Side-chain swaps in a minibinder against Halieaceae nuclear transport factor 2

The starting design is a 70-residue minibinder that lays four strands against nuclear transport factor 2 from Halieaceae. All structures and effects described here come from a structure prediction model and may not reflect real binding.

Target sequence: MDYAKAAAAVQQYMDGLTGEDVSVIVDLYADDAQIEDPIGSDIVSGREAITQFYGGVLANIKGAELSGPIRVAANEVAFPFQITIGAGDAPMYMDIIDVFKFNDEGKVVLMRAFWGPENTRS

Starting design: GSDYEISDEAIEEFLRKNAPPDMELARAVQSSSGGKAYVMLVVQSKLNPNHIIIYIIDEDGNEHPELEFR

Predicted starting complex, target first:
Amino acid sequence: MDYAKAAAAVQQYMDGLTGEDVSVIVDLYADDAQIEDPIGSDIVSGREAITQFYGGVLANIKGAELSGPIRVAANEVAFPFQITIGAGDAPMYMDIIDVFKFNDEGKVVLMRAFWGPENTRS
Amino acid sequence: GSDYEISDEAIEEFLRKNAPPDMELARAVQSSSGGKAYVMLVVQSKLNPNHIIIYIIDEDGNEHPELEFR
């Protein structure tokens, strides 16, 4: 996977989360893609389920930004980021590592998200 | 409140009324803005630990939209 293409996909993800635009996020995914978020949860599979998943996420967050460098190996990118959660202007955050696995067309076929209760903070 | 924190008693009462009975509190994150207290409540199912709900409530008892992961 080309580093520049992976970085562009990650930035599109951050932009979609921050802009509350489900279509920007879903555009990253292959039609038959899968999400495991967090690791160990039920698999979200296919475009309709993924659209509903991000609709729920975007209703409840205020933004997202990378918290460190991305890592690209083979056809996968791992990246650390934080999402801003909350009501009003109260600072509340969730720290996450995601991994995208890409197909040969550069679409995400598997997304795995690493976080748990200890990764929430103010 | 003026104390910028939501009490343990208020948190317990909220979860008793609103959370599914298999949930337990895994983490509470206190925060404030504009002199108003907020708490993020991360609850986790005793039956399926990958089932997580995140509630946000303010000091007036108002609920904000929640996140749920199964």

The binder's first two strands lie along the target's C-terminal stretch, P117 to S122, and the region from A87 to M92. Its third strand reaches target W115 and I85. Its fourth runs past target V57 and N60 and sets binder F69 among target D37, P38, F53 and W115. Each round alters the incumbent, the best design so far, which at the outset is the starting design.

Round 1. The swap is I to W at position 56, in the third strand, where isoleucine rests against target I85, G86 and M92. With this swap, predicted binding comes out weaker than for the incumbent. Tryptophan keeps those partners and adds target A87, but binder Y38 loses A87 and binder S31 loses its hydrogen bond to target P91. The large ring may displace its neighbours, and the swap is dropped.

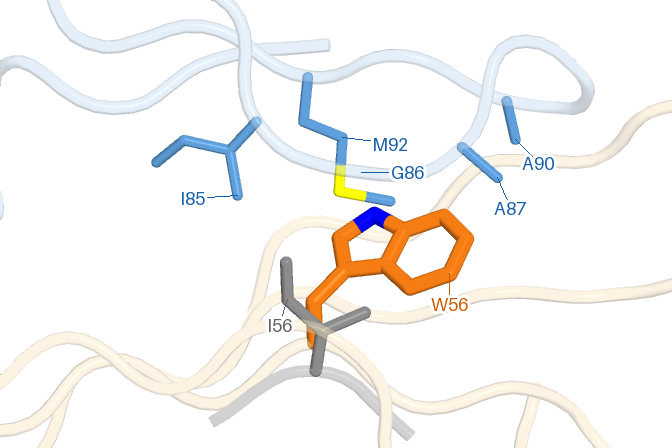
I to W at position 56 near target I85, G86, A87 and M92, with the old side chain gray, the new one orange and target residues blue. Only one of the repeated predictions is pictured each time, with dashes for its possible hydrogen bonds; the description keeps to bonds found in a majority of the models.

Round 2. S becomes N at position 31, in the first strand. The serine hydrogen-bonds to the backbone of target P91 and touches M92. The predicted affinity class is compromised, and the incumbent stays. Asparagine retains the hydrogen bond but trades M92 for target A90 and S122, suggesting that a longer side chain sits less well here.

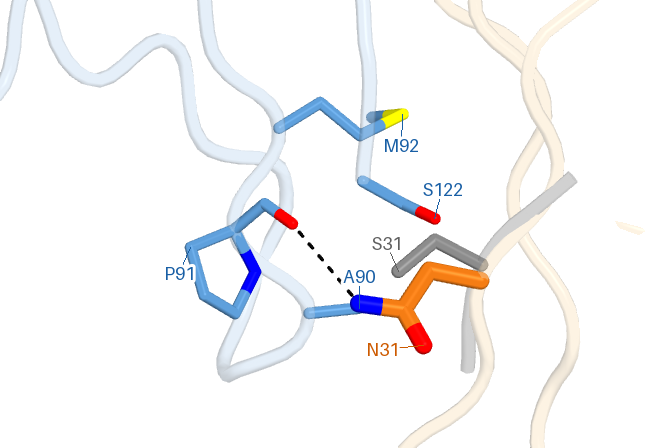
S to N at position 31, with target A90, P91, M92 and S122.

Round 3. Two first-strand swaps come together, V to F at position 29 and Q to R at position 30. The valine lies along target T120, R121 and S122, and the glutamine makes a backbone hydrogen bond with S122. Compared with the incumbent, the pair is predicted to reduce affinity and is discarded. Phenylalanine adds target M92, but arginine finds no stable partner and binder S31 loses its bond to target P91. Either swap could be unsettling the strand.

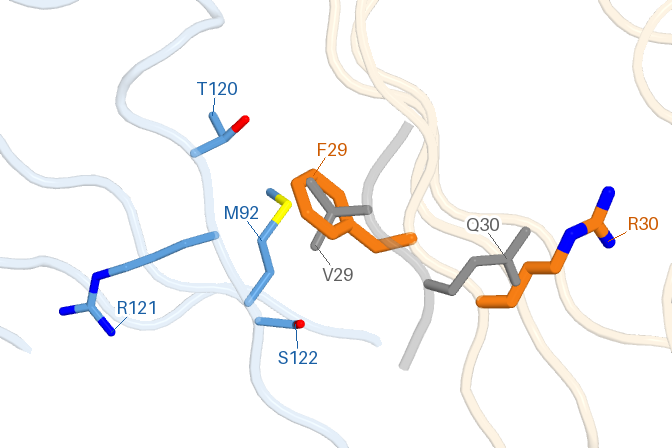
V to F at position 29 and Q to R at position 30, with target M92, T120, R121 and S122.

Round 4. This round looks at S to W at position 31, replacing the serine beside target P91 and M92. The predicted call is a large reduction in binding, so serine stays. The model cannot place the variant reliably on the target. Together with the asparagine result, this suggests a site with little spare room.

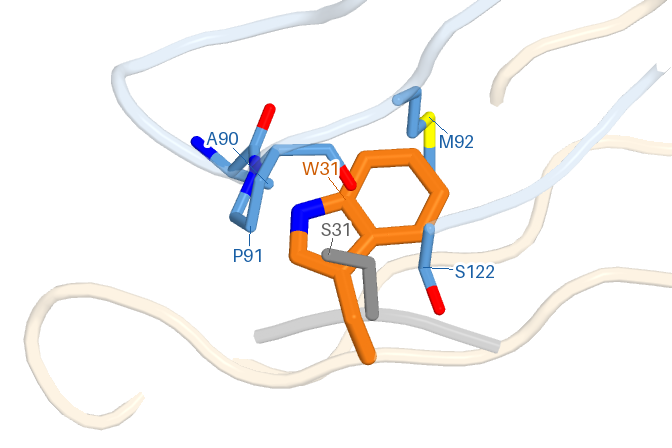
S to W at position 31, with the variant overlaid on the earlier pose near target A90, P91, M92 and S122.

Round 5. The swaps are N to L at position 50 and I to V at position 54. The loop asparagine touches target G40 and hydrogen-bonds to its backbone, while the third-strand isoleucine meets target W115. When both enter the incumbent, predicted binding declines, and neither is kept. Leucine touches G40 without the hydrogen bond, and the shorter valine loses steady contact with the target. Thinner cover of W115 may contribute, but the two effects cannot be separated.

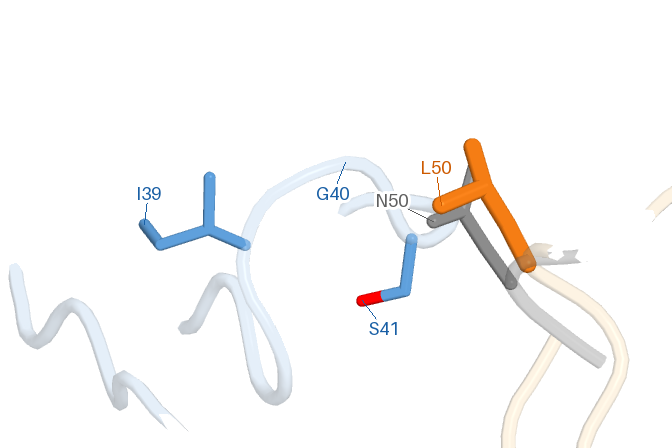
N to L at position 50, with target I39, G40 and S41.

Round 6. I to V at position 54 is now paired with F to M at position 69, in the fourth strand. Both original residues touch target W115, and the phenylalanine also meets D37, P38 and F53. Given these swaps, the binder is expected to bind far worse, so the incumbent stands. Valine still reaches W115 this time, but methionine leaves the phenylalanine's site and touches target N60. Losing a ring from this aromatic-rich patch is a plausible cause, though it is not isolated.

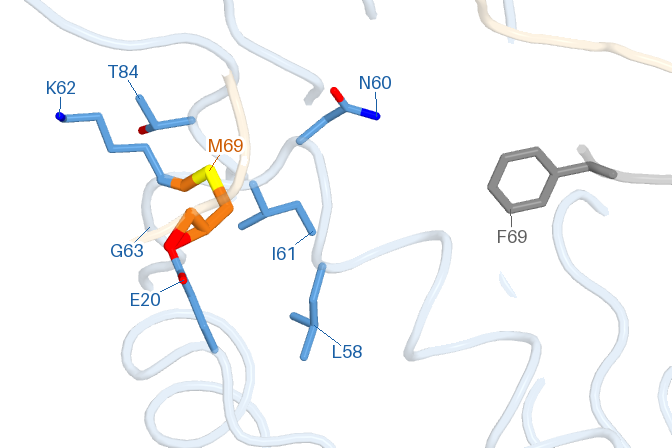
F to M at position 69, with the old binder overlaid on the new pose near target L58, N60, I61 and T84.

Round 7. R becomes L at position 70, the binder's last residue, which forms a backbone-to-backbone hydrogen bond with target D42. With leucine, predicted binding comes out about equal to the incumbent's, and the swap is not adopted. The hydrogen bond persists. Because it uses only main-chain atoms, the side chain and its charge probably matter little.

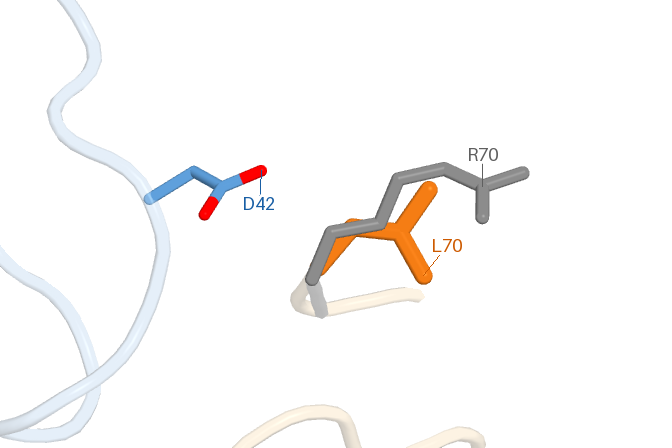
R to L at position 70, with target D42.

Round 8. The swap is S to Y at position 33, where the first strand brushes target loop residues D89 and A90. The predicted affinity class is severely compromised, and the incumbent is unchanged. No dependable bound arrangement emerges. A tyrosine ring may be too large for such a close approach to the loop.

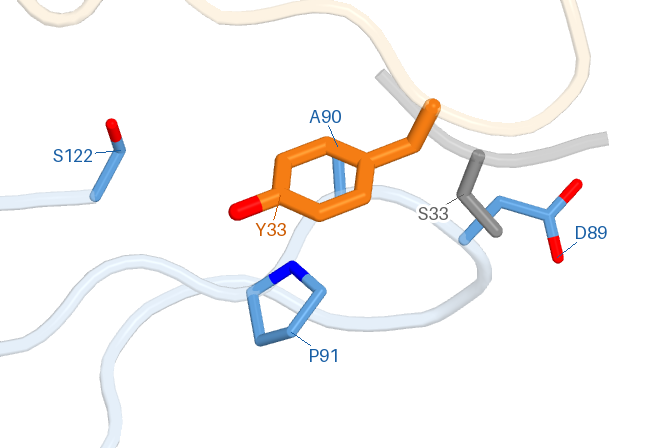
S to Y at position 33, with target D89, A90, P91 and S122.

Round 9. V to I at position 29 accompanies M to Q at position 40. The valine follows target T120 to S122, and the second-strand methionine lies against target M92 and T120. Relative to the incumbent, the pair is predicted to reduce affinity sharply and is set aside. The binder's placement becomes uncertain. A polar amide may suit the greasy M92 surface poorly, although the extra bulk at position 29 could also count.

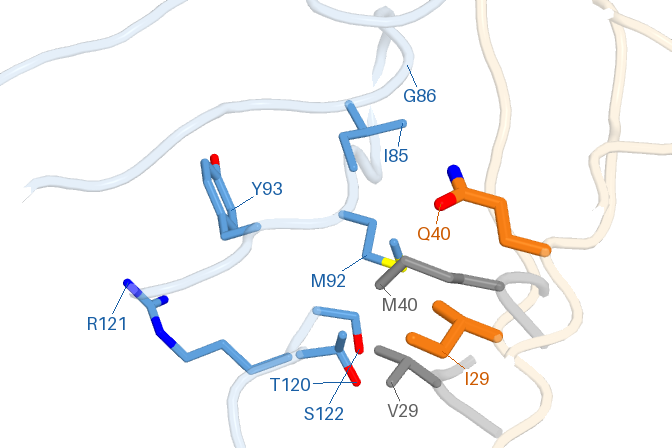
M to Q at position 40 and V to I at position 29, with target I85, M92, T120 and S122.

Round 10. This round examines V to M at position 39 with N to Q at position 50. The second-strand valine only grazes target M92, and the asparagine bonds to the backbone of target G40. The predicted call is reduced binding, and both are dropped. Methionine remains marginal to the interface, while glutamine touches G40 and S41 without the hydrogen bond. Like leucine, it may be too large for this spot, but neither is tested alone.

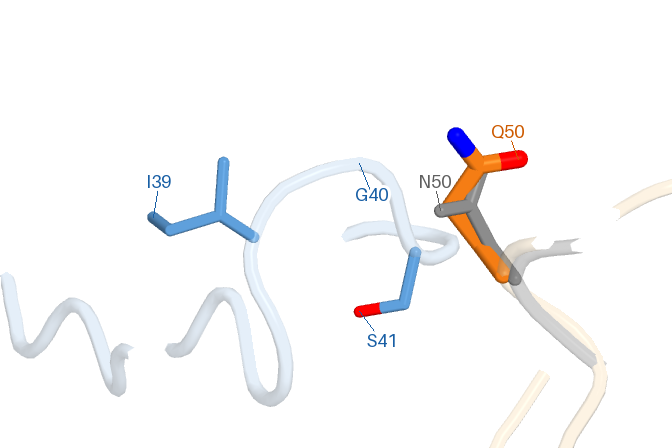
N to Q at position 50, with target I39, G40 and S41.

Round 11. The second strand receives Y to L at position 38 and M to Q at position 40. The tyrosine covers target A87 and A90, and the methionine contacts target M92 and T120. When these swaps are introduced, predicted binding declines steeply, and the incumbent remains. The model again settles on no reliable complex. Glutamine at position 40 is shared with round 9, which makes it a suspect without clearing the loss of the tyrosine ring.

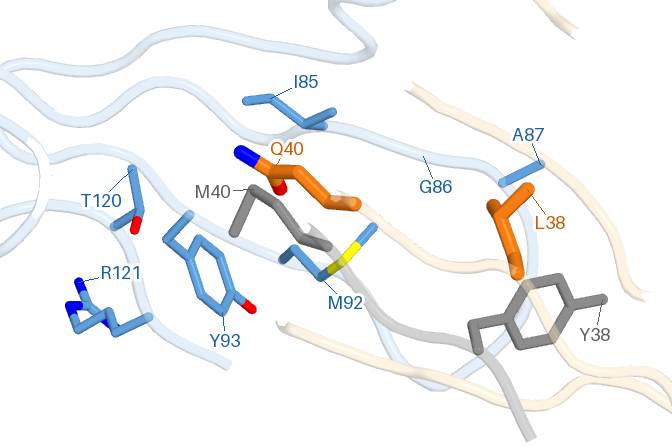
M to Q at position 40 and Y to L at position 38, with target I85, A87, M92 and T120.

Round 12. The swaps are S to I at position 31 and E to Q at position 66. The serine bonds to target P91, and the fourth-strand glutamate makes a backbone hydrogen bond with target N60. With both, the binder is expected to bind far worse, and they are not carried forward. Glutamine preserves its bond. Isoleucine touches target M92 and S122 but has no hydroxyl to offer P91. The result fits a preference for a small polar residue at position 31, though the second swap may contribute.

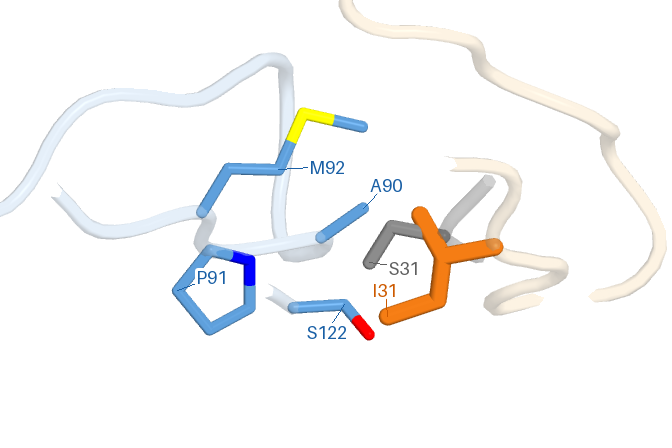
S to I at position 31, with target A90, P91, M92 and S122.

Round 13. P becomes L at position 65, a loop position that only skims target N60. With this swap, predicted binding comes out level with the incumbent, which is retained. Leucine makes fuller contact with N60, while binder L67 loses target V57. The gain and loss may offset each other.

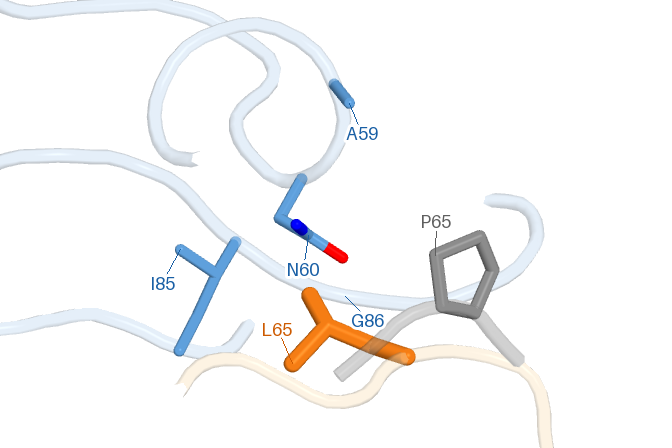
P to L at position 65, with target A59, N60, I85 and G86.

Round 14. A to P at position 26 is combined with Q to H at position 44. The first-strand alanine sits against target P117, which the second-strand glutamine hardly reaches. The predicted affinity class is heavily compromised, and the pair is discarded. The variant has no trustworthy docked position. Proline lacks a backbone NH and may distort the strand, but histidine's role is unresolved.

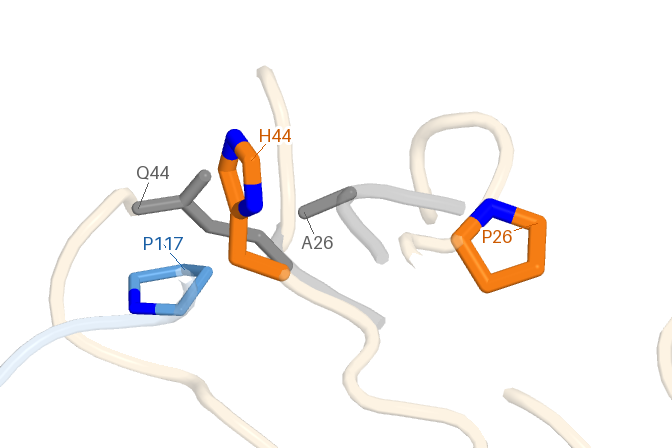
A to P at position 26 and Q to H at position 44, with the variant overlaid on the earlier pose near target P117.

Round 15. The swap is H to E at position 64, a loop residue touching target A87. Compared with the incumbent, it is predicted to preserve affinity, and it is not taken up. Glutamate keeps the contact, so the position appears tolerant. Binder I56 loses target G86 and M92, as in several weaker variants, so that loss alone is unlikely to explain their outcomes.

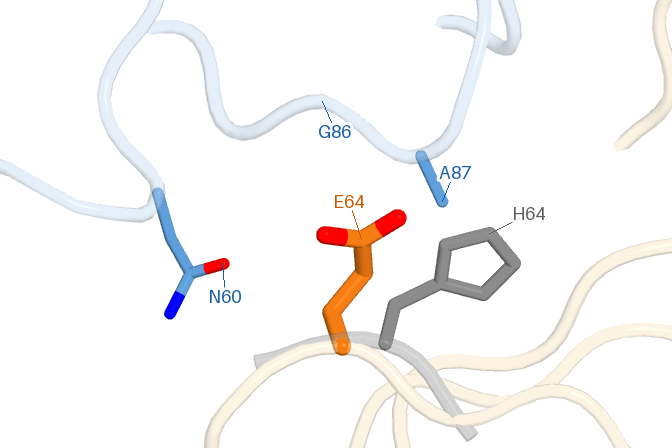
H to E at position 64, with target N60, G86 and A87.

Round 16. This round tests I to N at position 52 with F to W at position 69. The third-strand isoleucine leans on target W115, and the phenylalanine sits among target D37, P38, F53 and W115. The predicted call is greatly reduced binding, leaving the incumbent in place. Both replacements keep those partners and tryptophan adds target M94, but binder I54 loses W115. A polar amide against W115, crowding by the larger ring, or both may be responsible.

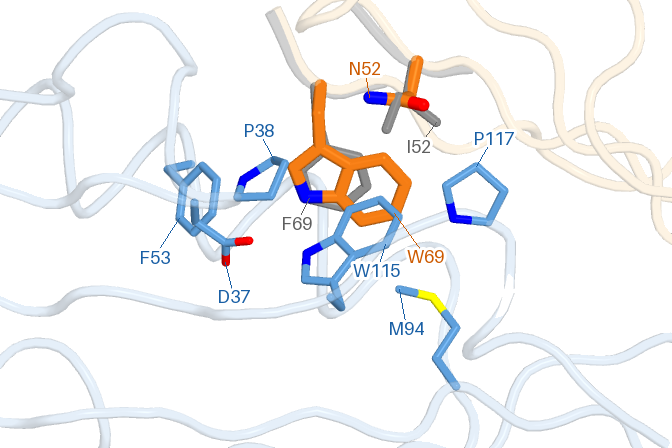
F to W at position 69 and I to N at position 52, with target D37, P38, F53, M94 and W115.

Round 17. The swaps are A to M at position 26 and V to M at position 42. Both original residues touch target P117, and the second-strand valine also meets T120. When the methionines are introduced, predicted binding falls markedly, and neither is retained. They keep the same partners, but the binder shifts: its R27 loses target P117 and a salt bridge to E118, and its V29 loses target T120. The added length probably pushes the strands away from the target's tail.

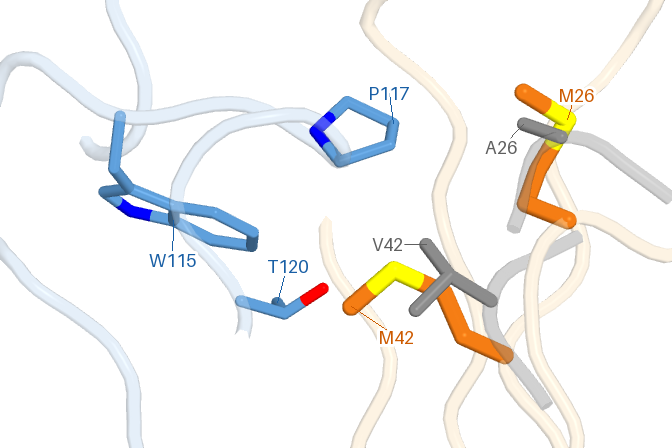
V to M at position 42 and A to M at position 26, with target W115, P117 and T120.

Round 18. V to A at position 39 comes with L to M at position 67. The valine is at the fringe of target M92, and the fourth-strand leucine touches target V57 and N60. Given this pair, the binder is predicted to bind better, and the variant becomes the incumbent. Methionine keeps both partners and extends to target I85, while alanine stays peripheral. Binder I54 gains target M94, though binder I56 loses target M92 and binder F69 loses target D37. The reach of a flexible nonpolar chain is a reasonable explanation, but neither swap is tested alone.

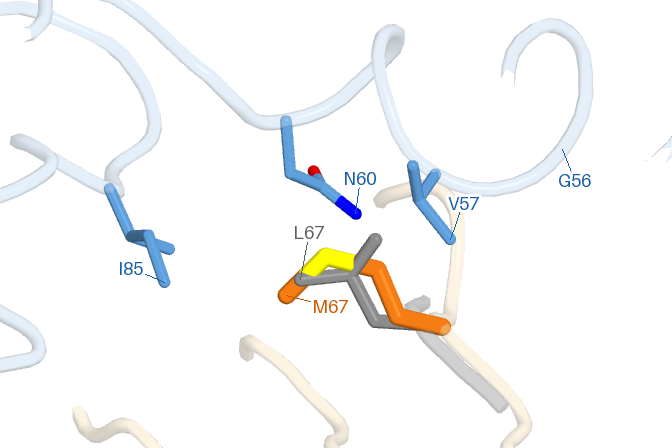
L to M at position 67, with target G56, V57, N60 and I85.

Round 19. In the new incumbent, N becomes A at position 50, replacing the side chain that touches target G40 and bonds to its backbone. With alanine, predicted binding comes out stronger, and the swap is kept. Alanine gives up the hydrogen bond but fits against G40 and S41, and binder F69 regains target D37. Leucine and glutamine also lacked the bond and appeared in weaker variants, so a close fit by a small residue may matter more than the bond.

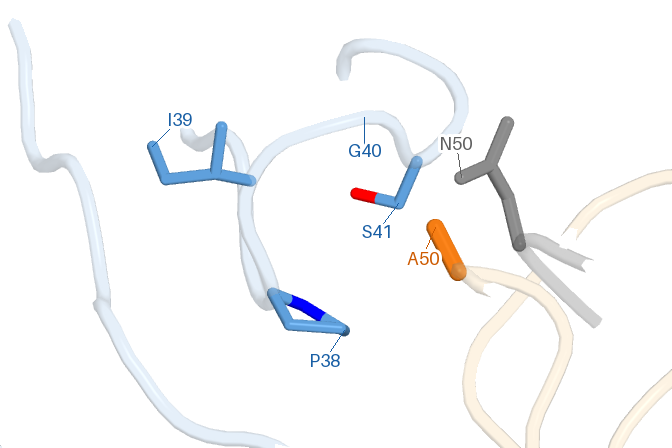
N to A at position 50, with target P38, I39, G40 and S41.

The best design overall carries V to A at position 39, N to A at position 50 and L to M at position 67. It is predicted to bind far better than the starting design, with a confidently modelled interface.

Final design: GSDYEISDEAIEEFLRKNAPPDMELARAVQSSSGGKAYAMLVVQSKLNPAHIIIYIIDEDGNEHPEMEFR

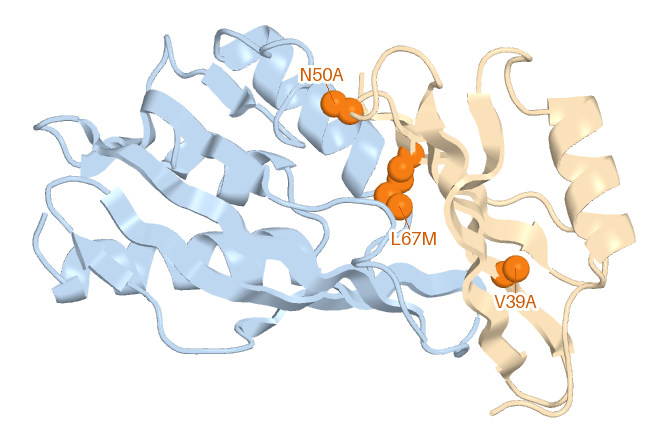
The whole final complex, with the target pale blue, the binder pale orange and the side chains that differ from the start as orange spheres.

For this target, the predictions favor a largely nonpolar binder face with closely matched side-chain sizes. Binder F69, I52 and I54 gather around target W115, with the phenylalanine also covering P38 and F53. Binder M67 and I56 meet target I85, binder M40 lies against target M92, and binder Y38 covers target A87 and A90. Many of these preferences rest on paired swaps and are tentative.

Where the binder approaches the target's loops, the predictions favor small residues: serine at position 31 to bond with the backbone of target P91, serine at 33, and alanine at 50. Compact A26, V29 and V42 suit the target's tail, where binder R27 supplies backbone hydrogen bonds. Binder positions 64, 65 and 70 each tolerate the swap tried, without predicted gain.

The predictions argue against large rings at binder positions 31, 33 and 56 and, less certainly, against amides at 40 and 52, proline at 26, long chains beside target P117 and replacing F69. Added contact alone is no guarantee of better predicted binding, particularly when it costs neighbouring residues their own.